# Reading an Interface Through Its Mutations: A Two-Helix Binder on a MoaD/ThiS Family Protein

The target is a MoaD/ThiS family protein from the Nitrospinae/Tectomicrobia group.

Target sequence: MKIQLRLYADFEEKMPSTLEEDGSASIEFEKGAEVKDILDRYKISYEDAYVILLNGRHAKKETLLIEGAELCIFPPVVGG
Starting binder, the first baseline: PSIDELVDFMVEFVYENPEEIKSFSDDEIIKYLKEFIAERAGVSPADLEFSGEEYRLILMIMKAIYRWLEKQ

Predicted structure:
Amino acid sequence: MKIQLRLYADFEEKMPSTLEEDGSASIEFEKGAEVKDILDRYKISYEDAYVILLNGRHAKKETLLIEGAELCIFPPVVGG
Amino acid sequence: PSIDELVDFMVEFVYENPEEIKSFSDDEIIKYLKEFIAERAGVSPADLEFSGEEYRLILMIMKAIYRWLEKQ
């Protein structure tokens, strides 16, 4: 299945080299994959995936990916 | 509120105010989000202080939600 990935702030350097015009990346995973499978691929610790949005809604690392969905991952606030 | 609660409020706020948020400045987004949360959580907006780092994170999240909603 394909999803649109958007990594924010310090995670931006982990993005694939080929990006869509809007700055997202189209990436491919096996059907039944969860958000944490993306975290594993991009070497983002589960604690560092501070906020996760799937199709503009709050998601968790255990959330199942949806064909064609947009996934946004935000790192922690360091000043906290 | 916890970060999870804050994100839930952010999603609700954008979905209830999609046309308004399009015209808001960054400061207005934060001000109105504080008012939105305060009303629903029963606290004063003055009790909702965000550091400069939190300010940026909140704006990134709010704009991501808005951008996705706009595509629909």

Every structure and every binding effect described here is computed from models, not measured, so read each one as a prediction.

## Both helices at the target's 55–57 loop

What happens when Y15W and I65F are made together? In the baseline, the binder's Tyr15, on helix 1, hydrogen-bonds to the backbone of target Gly56 and lies against target Arg57. The binder's Ile65, on helix 4, touches target Leu53.

Prediction: the pair is strongly damaging, and the baseline stays as it is. Trp15 still meets Arg57 but loses the hydrogen bond, while Phe65 leaves Leu53 and sits against Gly56 instead. A likely reason is size: two bulkier aromatic rings may not fit side by side near this small loop. The design can't say which mutation costs more.

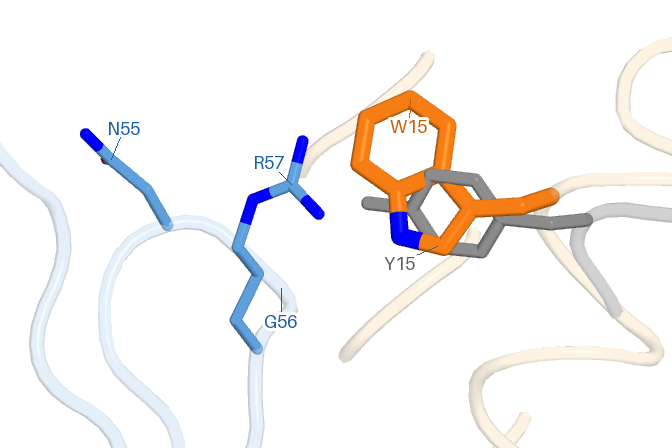
Close-up of Y15W near target residues Asn55, Gly56 and Arg57, with the old side chain in gray, the new one in orange and the target's residues in blue. The close-ups each come from a single predicted structure, whose polar contacts are dashed; the text goes by what most predictions agree on, which may be fewer bonds.

## Helix 1 beside Tyr50, Val51 and His58

Does more length help on helix 1? The next design combines I3L and V7L. The binder's Ile3 touches target Tyr50 and Val51, and its Val7 touches target Val51 and His58.

Prediction: the change is damaging, and the baseline is kept. Leu3 keeps Tyr50 but loses Val51; Leu7 holds both of its neighbors. Tyr15, though unchanged, loses its hydrogen bond to Gly56. Perhaps the longer side chains shift the helix slightly, but all four residues involved are hydrophobic, so polarity isn't the issue.

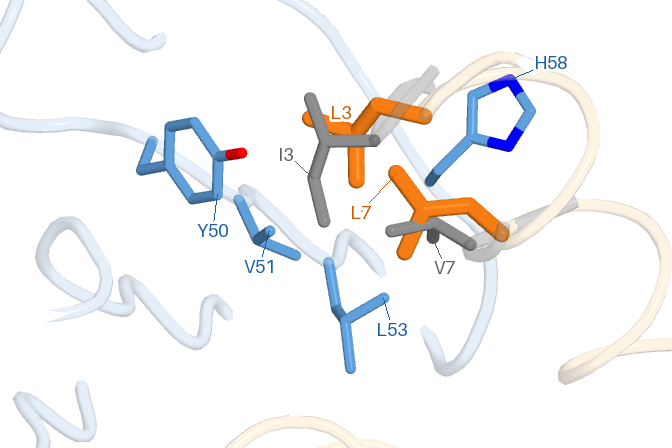
Close-up of I3L and V7L, with target residues Tyr50, Val51, Leu53 and His58.

Can a polar residue replace Ile3 while a hydrophobic one replaces a charge on helix 4? This design carries I3T and E53V. Ile3 has the contacts just described, and the binder's Glu53 lies against target Val77 and Val78.

Prediction: the pair is tolerated, with no clear change either way, so the baseline stands. Thr3 hydrogen-bonds to Tyr50 and still touches it, but no longer reaches Val51. Val53 keeps Val77 and loses Val78. The new hydrogen bond may offset the lost hydrophobic contact at position 3, though two opposing effects could also be canceling out.

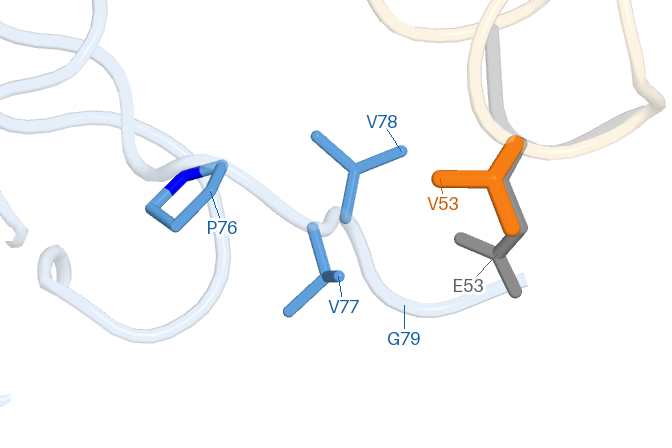
Close-up of E53V, with target residues Pro76, Val77, Val78 and Gly79.

## Between the loop and the strands

What if Tyr15 loses only its hydroxyl, and Ile61 is trimmed by one carbon? The design is Y15F with I61V. Tyr15 has its hydrogen bond to Gly56 and its contact with Arg57; the binder's Ile61, on helix 4, touches target Val51 and Phe74.

Prediction: the pair is advantageous and becomes the new baseline. Phe15 gives up the hydrogen bond but stays against Arg57, and Val61 keeps both neighbors while adding Leu53. The hydroxyl at position 15 therefore looks dispensable, at least alongside I61V. The contacts don't show which mutation brings the gain.

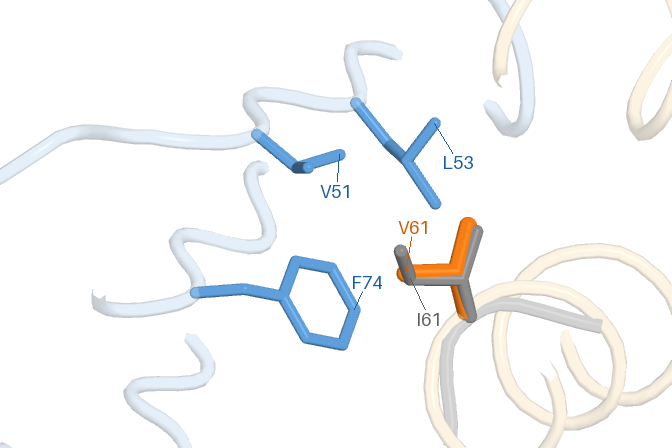
Close-up of I61V, with target residues Val51, Leu53 and Phe74.

Is the ring at position 15 needed at all, and can position 65 be polar? The design makes F15A and I65Q. Phe15 now rests on Arg57, and Ile65 on Leu53.

Prediction: this is strongly damaging, and the baseline is unchanged. Ala15 has no steady contact with the target, whereas Gln65 still touches Leu53. The lost aromatic surface at position 15 is a plausible cause, but a share of the blame could belong to Gln65.

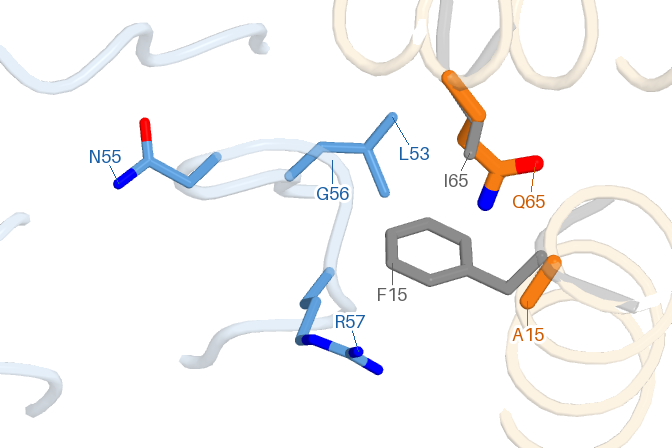
Close-up of F15A and I65Q, with target residues Leu53, Asn55, Gly56 and Arg57.

What do two smaller side chains do here? The design combines V7A and I65S. Val7 touches Val51 and His58; Ile65 touches Leu53.

Prediction: the pair is advantageous, and it replaces the baseline. Ala7 keeps His58 and loses Val51. Ser65 turns to Gly56, touching it and hydrogen-bonding to its backbone, and Phe15 now reaches Gly56 too. A small polar side chain plausibly suits an exposed backbone, which would favor Ser65. The gain comes despite a lost salt bridge between the binder's Asp4 and target Lys60, and the pair doesn't separate the two mutations.

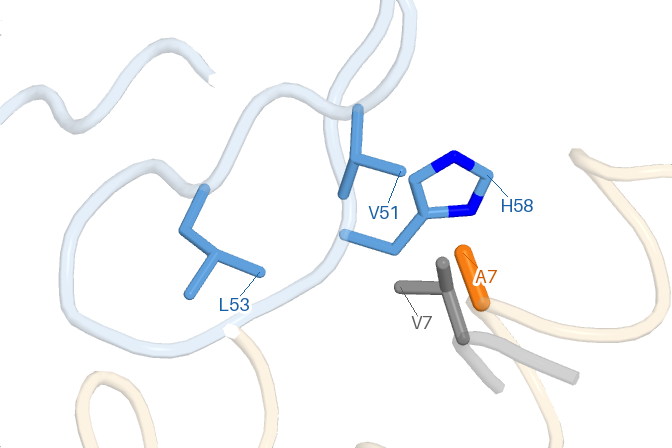
Close-up of V7A, with target residues Val51, Leu53 and His58.

## Helix 4 over Tyr50, Phe74 and the 75–79 loop

Would a ring serve better than Leu57? The design is L57F with G52P. The binder's Leu57 touches target Tyr50, Phe74 and Val78; its Gly52 has no steady target contact.

Prediction: the pair is damaging, and the baseline holds. Phe57 actually gathers more neighbors, touching Tyr50, Val51, Phe74 and Val77, though it loses Val78. Pro52 still touches nothing steadily. The contacts don't explain the loss; proline's rigidity could disturb the start of the helix, but that remains a guess.

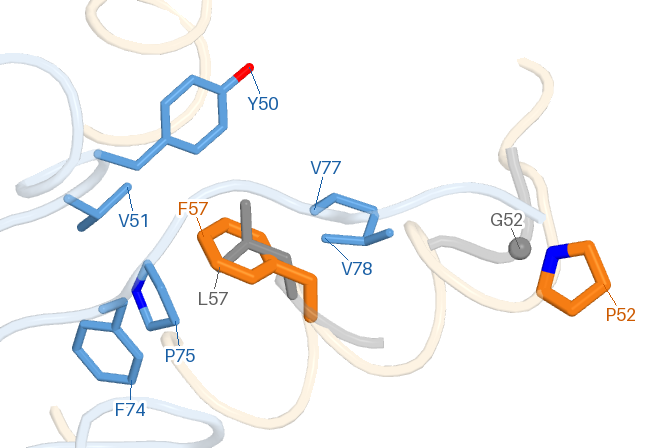
Close-up of G52P and L57F, with target residues Tyr50, Val51, Phe74, Pro75, Val77 and Val78.

What happens when a small residue grows and a large one shrinks, as in A64Y with W68N? The binder's Ala64 touches target Phe74. Its Trp68 hydrogen-bonds to target Asn55 and covers Asn55, Gly56 and Glu70.

Prediction: the result is strongly damaging, leaving the baseline in place. The model places neither new side chain reliably, so there are no new contacts to interpret. Losing the broad aromatic surface of Trp68 is one likely cause, and crowding by Tyr64 is another.

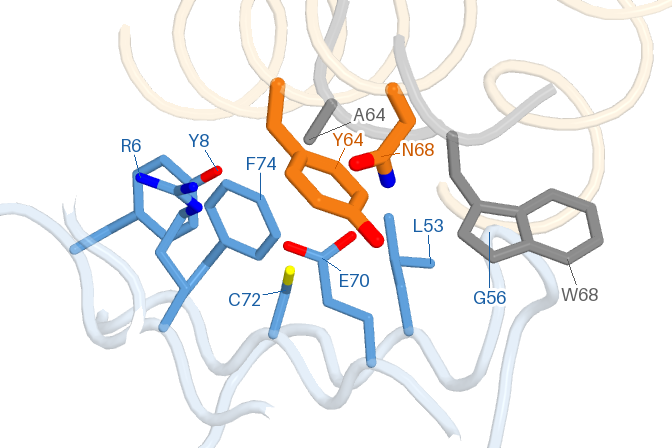
Close-up of A64Y and W68N, with target residues Arg6, Tyr8, Leu53, Gly56, Glu70, Cys72 and Phe74.

Can the middle of helix 4 accept a charge and a truncation? The design makes L57K and M60A. Leu57 touches Tyr50, Phe74 and Val78, while the binder's Met60 touches target Tyr8, Phe74 and Val78.

Prediction: the pair is strongly damaging, so the baseline remains. Lys57 keeps Tyr50 and gains Val77 but loses Phe74 and Val78. Ala60 retains only marginal contact with Phe74. Both mutations remove hydrophobic surface from a hydrophobic patch, which fits the size of the loss.

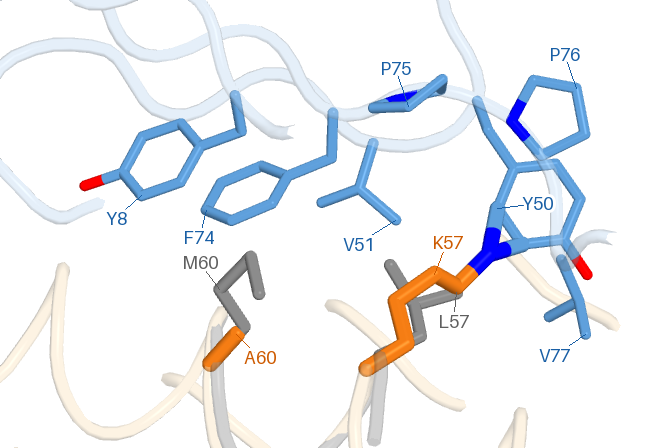
Close-up of L57K and M60A, with target residues Tyr8, Tyr50, Val51, Phe74, Pro75, Pro76 and Val77.

Does the opposite charge fare differently at position 57? This design pairs L57E with K71Y. Leu57 has the same three neighbors; the binder's Lys71 forms a salt bridge with target Asp22, although it also sits near the like charge of target Arg6.

Prediction: this too is strongly damaging, and the baseline persists. Glu57 touches only Val77, and Tyr71 has no steady contact. A charge among hydrophobic neighbors and a lost salt bridge are both reasonable explanations, and they can't be told apart here.

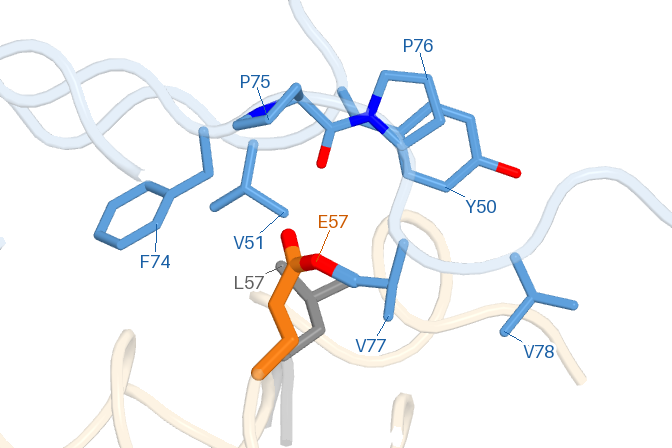
Close-up of L57E, with target residues Tyr50, Val51, Phe74, Pro75, Pro76, Val77 and Val78.

## Helix 1 and the edge of helix 4

Is position 3 open to a flexible side chain, and does Ala7 matter? The design is I3M with A7V. Ile3 touches Tyr50 and Val51, and Ala7 touches His58.

Prediction: the pair is tolerated, with little difference from the baseline, which is retained. Met3 keeps both of its neighbors, and Val7 regains Val51 alongside His58. Both mutations preserve hydrophobic character, which may be why so little changes.

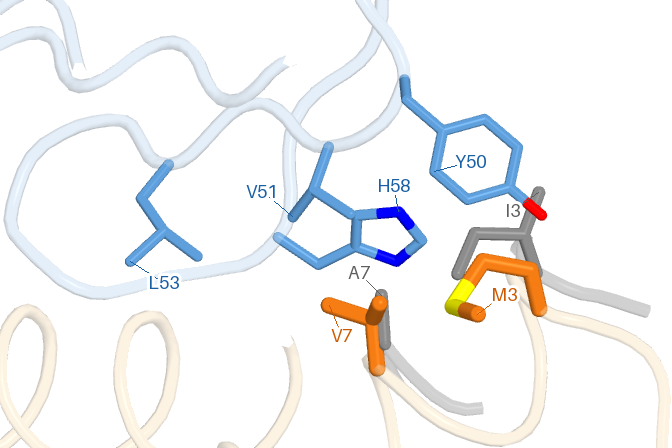
Close-up of I3M and A7V, with target residues Tyr50, Val51, Leu53 and His58.

What about a ring at position 3, with Arg56 cut back? The design makes I3F and R56A. Ile3 is as before, and the binder's Arg56, on helix 4, lies against target Gly79.

Prediction: the pair is damaging, and the baseline stays. Phe3 keeps Tyr50 and Val51, but Ala56 has no steady contact. The lost reach of Arg56 toward Gly79 is a possible reason, though the bulk of Phe3 can't be excluded.

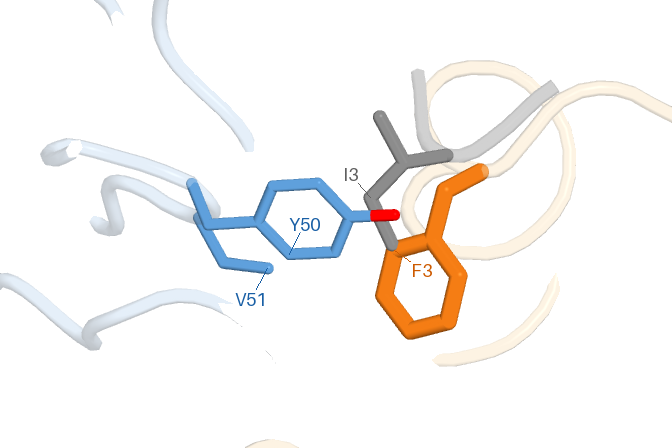
Close-up of I3F, with target residues Tyr50 and Val51.

## The end of helix 4, near Asn55, Glu70 and Asp22

Can the end of helix 4 swap its ring for an acid and its charge for an aliphatic? The design is W68E with K71L. Trp68 hydrogen-bonds to Asn55 and covers Asn55, Gly56 and Glu70; Lys71 has its salt bridge with Asp22.

Prediction: the change is strongly damaging, and the baseline survives. Glu68 still touches the same three residues, but it places a negative charge near Glu70. Leu71 has no steady contact. Like-charge repulsion and the lost salt bridge both offer plausible reasons.

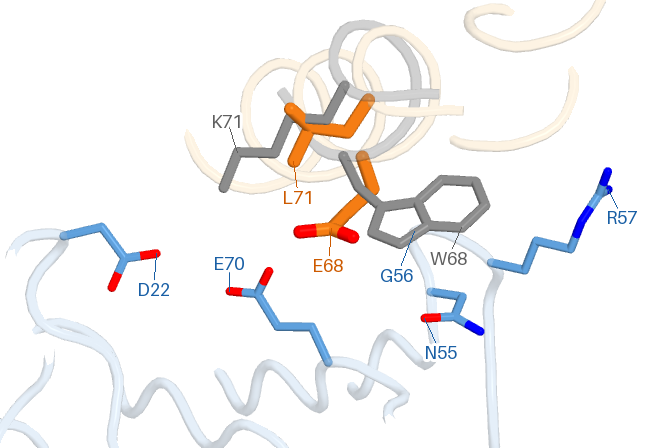
Close-up of W68E and K71L, with target residues Asp22, Asn55, Gly56, Arg57 and Glu70.

Does a shorter acid do any better when Ala64 becomes larger? The design combines A64I and W68D. Ala64 touches Phe74, and Trp68 has the contacts just named.

Prediction: again strongly damaging, with no change of baseline. Ile64 gains Tyr8 and Leu53 while keeping Phe74, yet Asp68 retains none of Trp68's favorable contacts and lies near the like charge of Glu70. The extra contacts at position 64 evidently don't rescue the design.

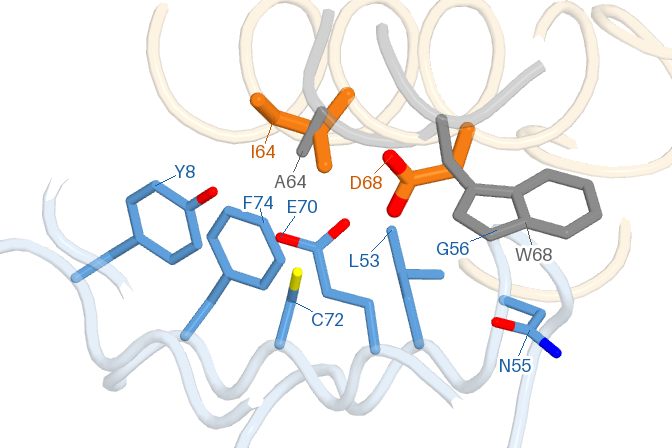
Close-up of A64I and W68D, with target residues Tyr8, Leu53, Asn55, Gly56, Glu70, Cys72 and Phe74.

Can a ring with a hydroxyl replace Leu57 while another ring replaces Lys71? The design is L57Y with K71F. Leu57 touches Tyr50, Phe74 and Val78, and Lys71 pairs with Asp22.

Prediction: the pair is damaging, and the baseline is retained. Tyr57 hydrogen-bonds to the backbone of target Pro75 and touches Val51, Phe74 and Val77, but loses Tyr50 and Val78. Phe71 finds no steady contact. The missing salt bridge is one likely cost.

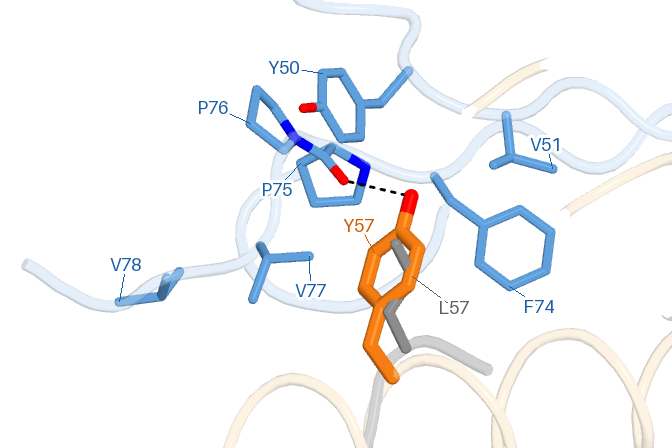
Close-up of L57Y, with target residues Tyr50, Val51, Phe74, Pro75, Pro76, Val77 and Val78.

Will a smaller ring do at position 68? The design makes W68Y and V61I. Trp68 has its hydrogen bond and three neighbors; Val61 touches Val51, Leu53 and Phe74.

Prediction: the pair is strongly damaging, and the baseline is not replaced. Tyr68 still touches Asn55, Gly56 and Glu70 but loses the hydrogen bond to Asn55. Ile61 keeps all three contacts. Tyr's smaller ring and the missing hydrogen bond may explain the loss.

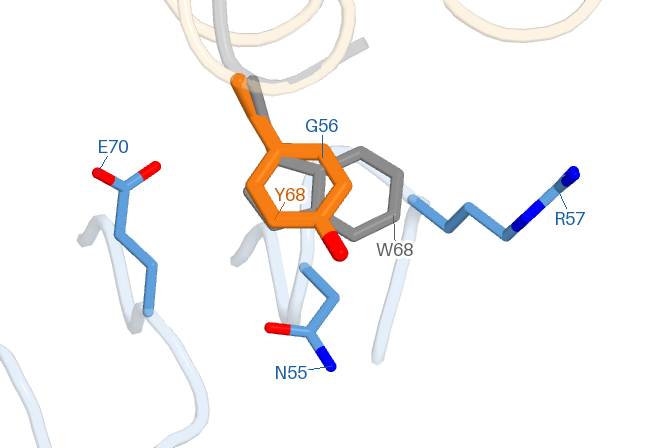
Close-up of W68Y, with target residues Asn55, Gly56, Arg57 and Glu70.

## The whole interface

The overall best is the baseline set by V7A and I65S, which also carries Y15F and I61V. It is predicted to be far better than the starting binder.

Final binder: PSIDELADFMVEFVFENPEEIKSFSDDEIIKYLKEFIAERAGVSPADLEFSGEEYRLILMVMKASYRWLEKQ

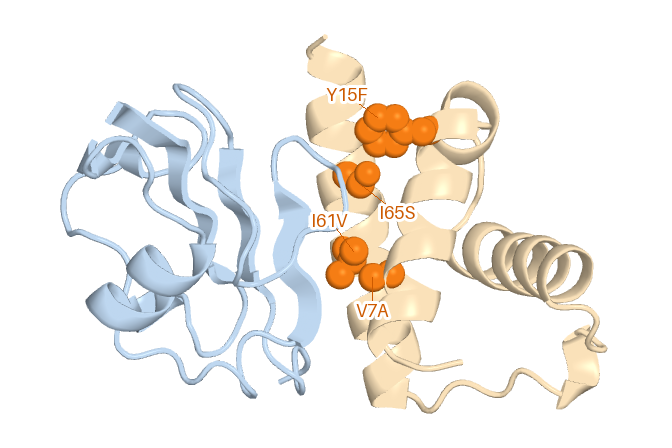
The whole final complex, with the target in pale blue, the binder in pale orange and the side chains that differ from the start as orange spheres.

## What this target wants from a binder

The predictions favor Trp at binder position 68, over target Asn55, Gly56 and Glu70. Asn, Glu, Asp and Tyr all come out strongly damaging there, each alongside a second mutation. Acids look especially unsuitable beside Glu70.

Position 57 favors Leu against Tyr50, Phe74 and Val78. Designs with Lys or Glu fare worse than those with Phe or Tyr, though partner mutations blur the comparison. Met60 is best kept as a hydrophobic neighbor, on the evidence of one paired design. Lys71 appears useful for its salt bridge with Asp22: every replacement loses that bridge in a damaging design, but always with another important position changed.

Near Gly56 and Arg57, Phe is favored at position 15, while Trp and Ala appear only in strongly damaging pairs. Position 65 seems to want something small and polar: Ser appears in an advantageous pair, Phe and Gln in damaging ones.

Position 3 is more forgiving. Ile, Thr and Met look acceptable, while Leu and Phe appear in damaging pairs. Position 7 accepts Ala or Val, with Leu doubtful. Val serves well at position 61, but its advantage over Ile is never isolated, and neither is the effect of enlarging Ala64.

The broad advice is to keep hydrophobic side chains over the strands, a wide aromatic at Asn55 and Glu70, and a positive charge facing Asp22, and to avoid bulk where the helices meet the Gly56 loop. More contacts alone are not a reliable guide: several designs gain them and are still predicted to bind less well.